Designing a minibinder for a Chloroflexota cupin protein

The target is a cupin domain-containing protein from a Chloroflexota bacterium. Its binding site combines a helical stretch with neighbouring strands and loops.

Target sequence: MAEKKKSATKLRPVEGQVHEFPVLGEMTGLLQRVRANKSKRTESSLLKTGPFRITVVALDTGGQLQDHAVDGPFTVQCLLGRVALSIGGREHRLTTGDVLVAEAAMPHDISAEEASVLLVTVAAAGP

Starting binder, 82 residues: LTASERRVARFTEVAEGLSDRVSVDFLLLFYLDRVRKAPSRGDQAAAVEQGLREADQVLTAAGKGHLIAEFRRRFLAQAAQL

The target's helical stretch supplies L24, M27, T28, L31, Q32 and R35, while its strands and loops supply L80, G81, R82, T96, E114 and their neighbours. The binder faces them with two helices and the connecting loop. All structures and effects on binding described here are computed, not measured. Each design is compared with the baseline, the best design so far, and every replacement is in the binder.

Binder E13 hydrogen-bonds to target Q32 and R35, V22 rests on target L80, G81 and E114, and L29 lies against target M27 and L80. How would you describe the impact of E13->K, V22->S and L29->T on binding? Negative, by prediction, so the start remains the baseline. K13 loses the Q32 bond, S22 keeps L80 and hydrogen-bonds to E114, and T29 trades L80 for target L24. The lost bond and reduced hydrophobic cover may both contribute.

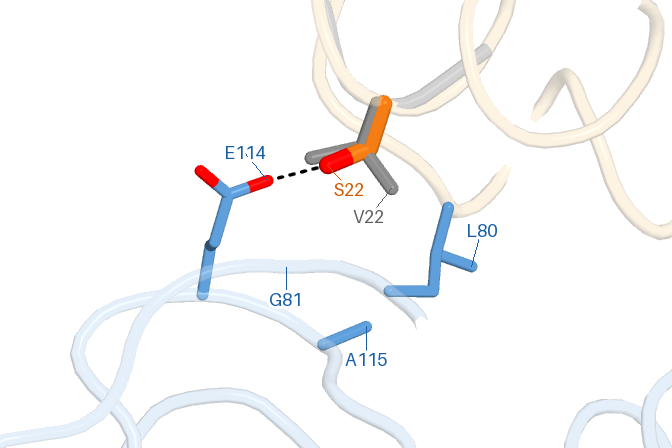
V22->S near target L80, G81 and E114, with the old side chain gray, the new one orange and target residues blue. Here and below, any dashes link polar atoms that lie close in one sampled model; only those that persist from model to model count as bonds in the text.

In the first helix, binder R10 touches target T28 and hydrogen-bonds to Q32; in the second, F30 makes no steady contact. Would you rate R10->Q with F30->L as positive, negative or null for affinity? The prediction is positive, and both replacements enter the baseline. Q10 keeps both partners, L30 settles against target L24 and M27, and binder F26 gains T28. Leucine may fit this hydrophobic patch better than a rigid ring, though either replacement could be responsible.

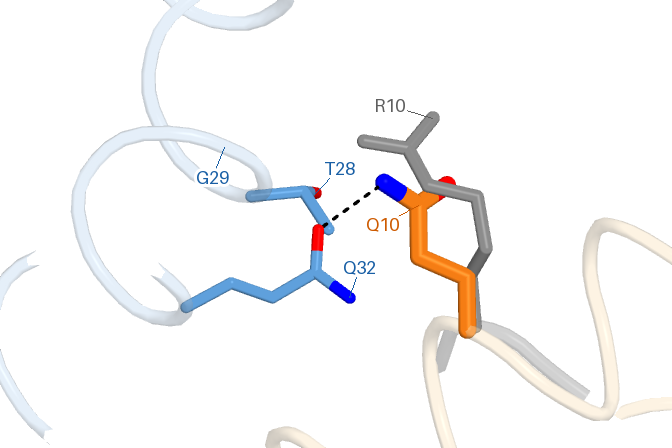
R10->Q beside target T28, G29 and Q32.

Binder loop residue S19 hydrogen-bonds to target E114, F26 nestles among target M27, T28, L31 and L80, and L29 shares M27 and L80. Do S19->G, F26->L and L29->K weaken or strengthen the association? They are predicted to weaken it greatly and are dropped. The binder can no longer be placed reliably, so its new contacts are unknown. Removing a ring and bringing charge to a hydrophobic surface are plausible causes.

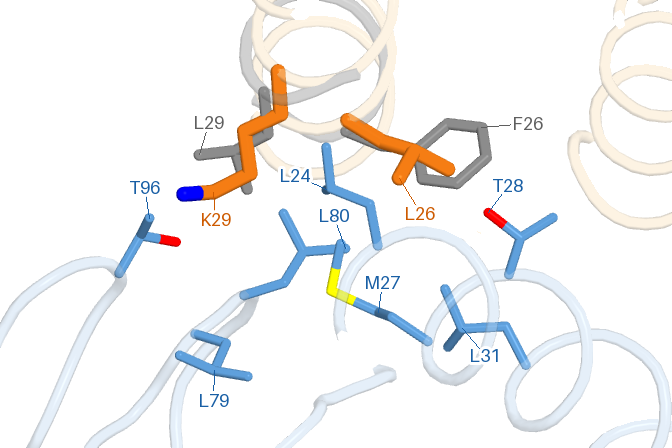
F26->L and L29->K with target M27, T28, L31 and L80.

Binder R21 forms a salt bridge with target E114 near the like-charged R82, while binder V22 and F26 both cover target L80. Which better describes the design with R21->L, V22->G and F26->S: stronger than the baseline, or weaker? Far weaker, as modelled, so the baseline stands. L21 has no steady partner, G22 only grazes the target, and S26 retains just L80. Binder V14, L29 and L30 also lose contacts, suggesting that the small side chains hollow out the interface.

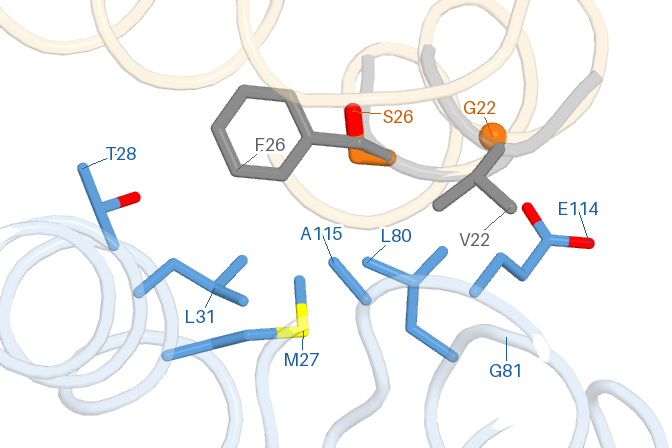
F26->S and V22->G with target M27, L31, L80 and E114.

Binder D25, in the second helix, hydrogen-bonds to target T96. What would you expect D25->E to do to binding, if anything? It is predicted to strengthen it, and E25 is carried forward. The same hydrogen bond remains, so the contacts do not explain the gain. Glutamate's extra methylene may let it reach T96 with less strain.

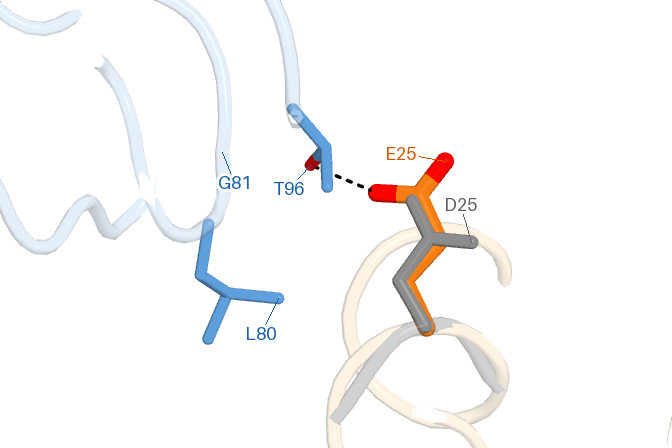
D25->E beside target L80, G81 and T96.

Binder loop residue L18 brushes target A115, E25 bonds to target T96, and F26 spans target M27, T28, L31 and L80. What impact do L18->I, E25->D and F26->L have on binding? A strongly negative one is computed, and none is kept. I18 still brushes A115 and D25 still bonds to T96, but L26 loses T28 and L31. Binder F11 and L30 also slip from their partners, so the ring may help seat both helices, although undoing E25 probably costs something too.

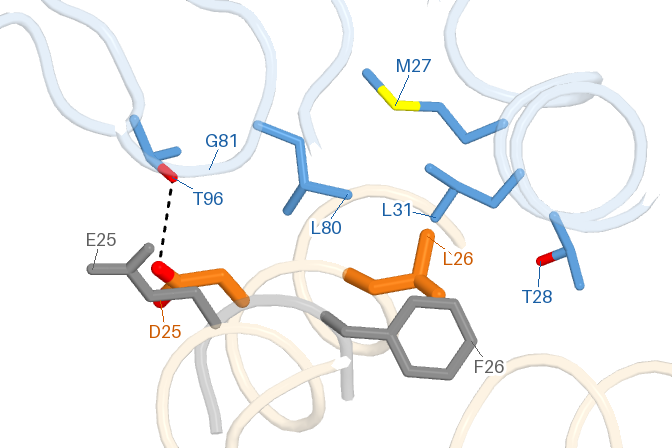
F26->L and E25->D with target M27, T28, L31, L80 and T96.

Binder L18 has only its glancing contact with target A115. Is L18->F positive, negative or null for affinity? Negative, in the prediction, so leucine stays. F18 lies against target L31, L80 and A115, and these added contacts do not explain the loss. Accommodating the ring might strain the loop.

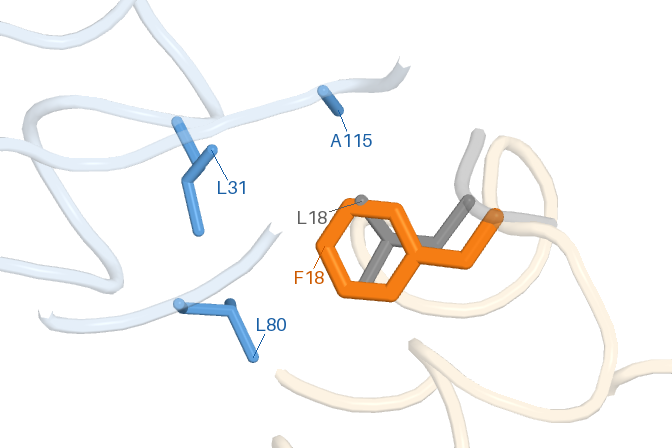
L18->F among target L31, L80 and A115.

Binder D33, farther along the second helix, leans on target L24. Does D33->Y weaken or strengthen the association? It weakens the modelled association and is set aside. Y33 still meets L24, but binder L30 loses target M27, perhaps because the bulky ring disturbs packing one turn away.

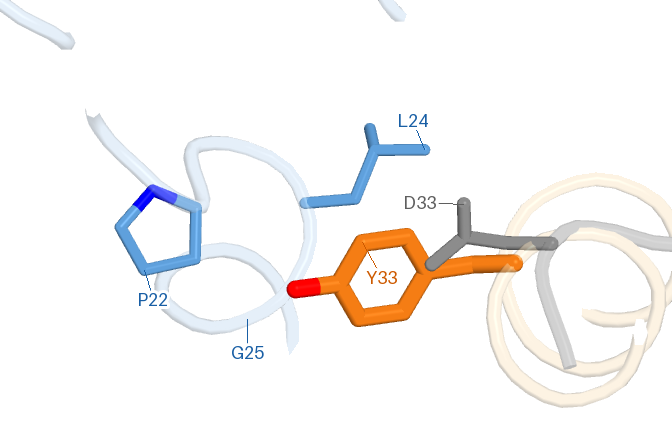
D33->Y near target P22, L24 and G25.

Binder R21 pairs with target E114, E25 bonds to target T96, and F26 covers the patch around target M27 and L31. Do R21->Q, E25->Q and F26->R make a stronger binder or a weaker one? A much weaker one is predicted, and the baseline holds. No trustworthy arrangement of the complex emerges. Burying arginine among hydrophobic residues is a likely cost, though it cannot be separated from the two lost charges.

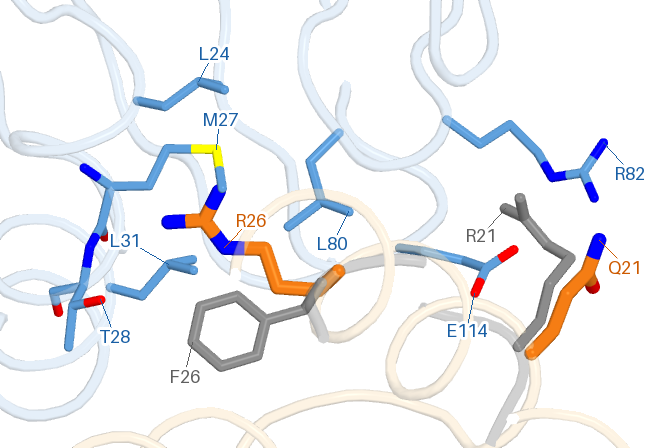
F26->R and R21->Q, laid onto the baseline's pose, with target M27, L31, L80, R82 and E114.

Binder Q10 touches target T28, as does F26, which also reaches M27, L31 and L80. What, if anything, should Q10->Y with F26->V do to binding strength? The computed result is a large drop, and both are discarded. The binder's position becomes uncertain. Valine is short and a poor helix former, so it probably cannot stand in for the ring; the tyrosine's share is unknown.

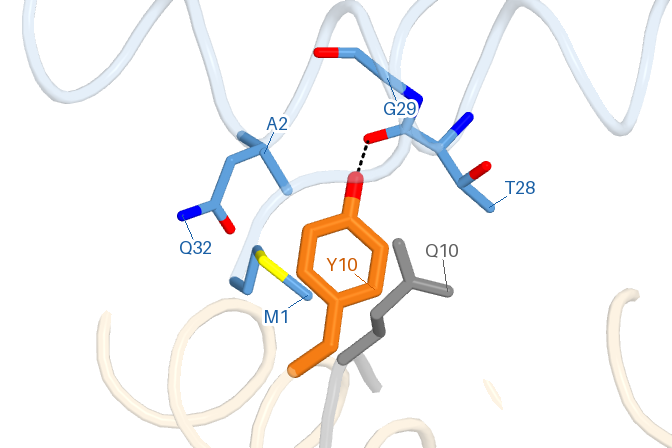
Q10->Y near target T28, G29 and Q32.

Binder R21 sits by target R82 and E114, and V22 rests on target L80 and E114. How would you describe the effect of R21->M with V22->L? Negligible, by prediction, so the baseline is unchanged. M21 only skims R82 and E114, while L22 adds target G81. Extra packing and relief from charge repulsion may offset the lost salt bridge.

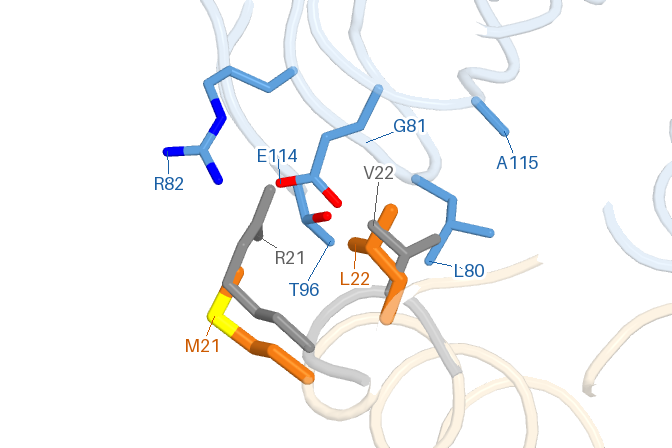
V22->L and R21->M with target L80, G81, R82 and E114.

Binder V14, in the first helix, tucks against target L31 and Q32. How would you rate V14->H for affinity: positive, negative or null? Strongly negative, as computed, and valine stays. This replacement alone leaves no dependable model of the complex, suggesting that the spot cannot take a larger, more polar ring.

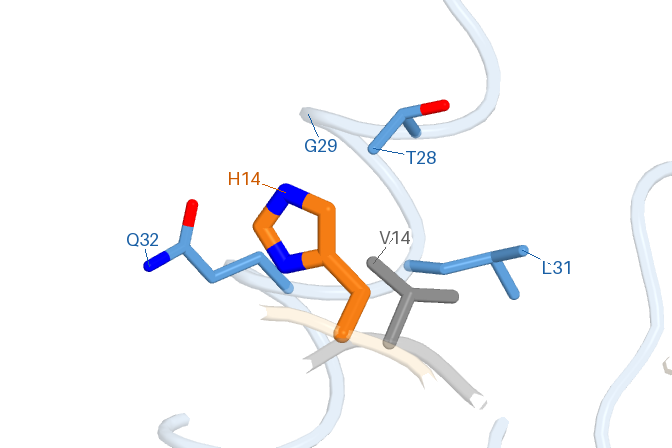
V14->H beside target T28, L31 and Q32.

Binder E25 bonds to target T96, and L30 covers target L24 and M27. Do E25->P and L30->F weaken or strengthen the association? They are expected to weaken it sharply, and neither is retained. P25 loses the bond and merely grazes target L80, while F30 again finds no steady partner. Proline, lacking a backbone amide hydrogen, may also distort the second helix.

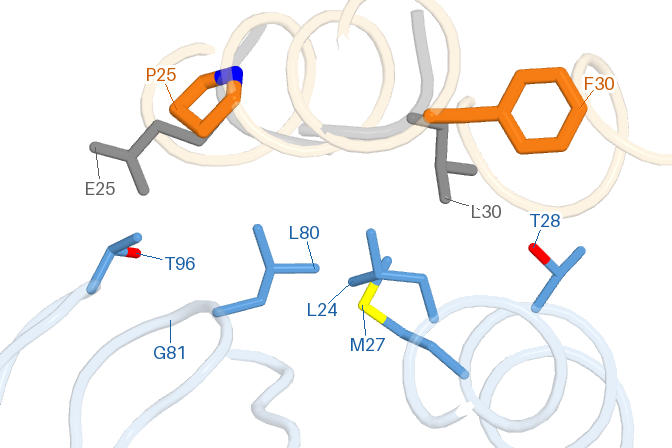
L30->F and E25->P with target L24, M27, L80 and T96.

Binder L29 contacts target M27 and L80, and L30 contacts target L24 and M27. Is the design with L29->F and L30->K stronger than the baseline, or weaker? Its predicted binding is far weaker, so it is dropped. F29 meets target L79, L80 and T96, while K30 hydrogen-bonds to target T28 and the L24 backbone. Both leave M27, and the new polar bonds probably do not repay that hydrophobic packing.

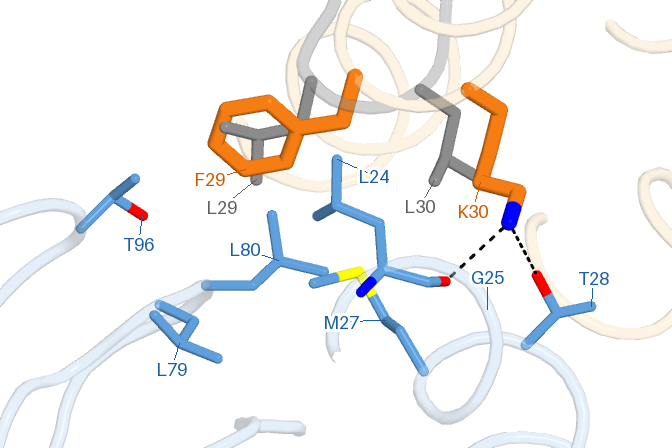
L29->F and L30->K with target L24, M27, T28, L79 and L80.

Binder Q10 touches target T28, E13 hydrogen-bonds to target Q32 and R35, and V22 meets target L80 and E114. What would you expect Q10->A, E13->D and V22->F to do to binding? They strengthen it in the model, and all three join the baseline. A10 makes little contact, D13 keeps its bonds and adds a salt bridge to R35, and F22 spreads over target L80, G81, R82 and E114. These gains may together outweigh two losses, binder R21's salt bridge and L30's contact with target M27.

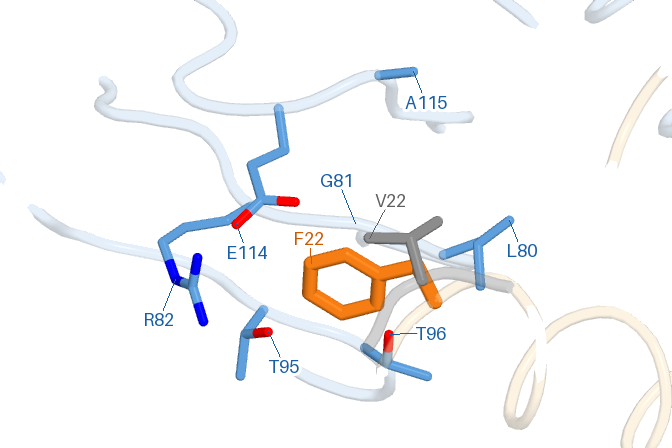
V22->F against target L80, G81, R82 and E114.

Binder V14 sits against target T28, L31 and Q32, and F26 against target M27, T28, L31 and L80. What is the impact of V14->Y with F26->V? Severely negative, by prediction, so neither is adopted. The binder finds no convincing placement, plausibly because tyrosine crowds one spot while valine leaves a gap beside it.

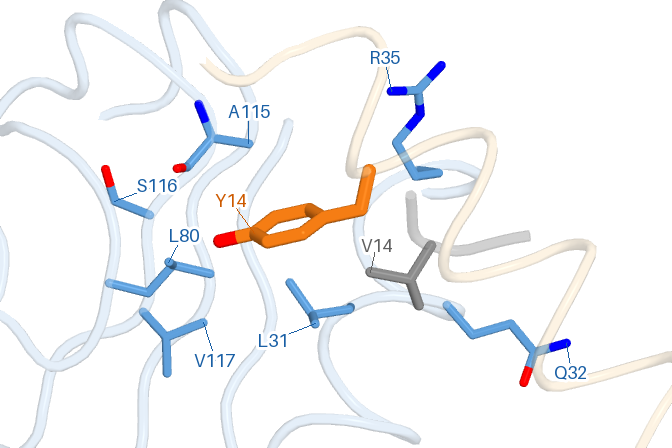
V14->Y near target L31, Q32, R35 and L80.

Binder E25 touches and bonds to target T96, and L29 lies on target M27 and L80. Do E25->H and L29->W weaken or strengthen the association? They greatly weaken the computed association, and the baseline stays. The model is too uncertain to assign contacts. Tryptophan may be too large here, and histidine may not reproduce the T96 bond.

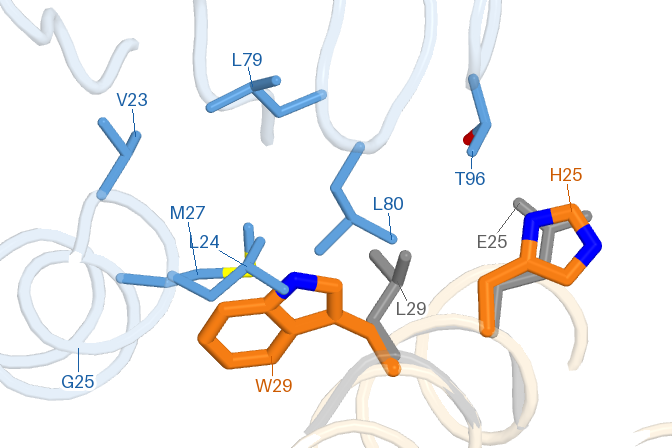
L29->W and E25->H, laid onto the baseline's pose, with target L24, M27, L80 and T96.

The best design overall carries R10->A, E13->D, V22->F, D25->E and F30->L. It is predicted to bind far better than the start, with a confidently modelled interface.

Final sequence: LTASERRVAAFTDVAEGLSDRFSVEFLLLLYLDRVRKAPSRGDQAAAVEQGLREADQVLTAAGKGHLIAEFRRRFLAQAAQL

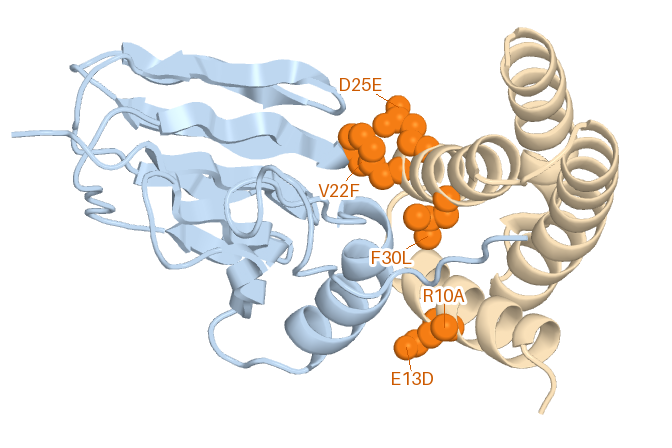
The final complex, with the target pale blue, the binder pale orange and side chains that differ from the start as orange spheres.

The predictions favor closely fitted hydrophobic cover over target L24, M27, L31 and L80. On the binder, that means a compact V14, an aromatic F26 and leucines at 29 and 30. Every design that replaces F26 fares far worse, although each carries other changes too. Position 22 has room for phenylalanine across target L80, G81 and R82. Around this core, the favored polar residues are glutamate at 25 for target T96 and, with less direct support, aspartate at 13 for target Q32 and R35. Position 10 can be small.

The predictions disfavor bulky rings at binder positions 14, 18, 29 and 33, charged or small polar residues in the core, and proline at 25. Of these warnings, only those for 14, 18 and 33 rest on single replacements. Added contacts alone do not assure better predicted binding; the side chain also has to fit its place.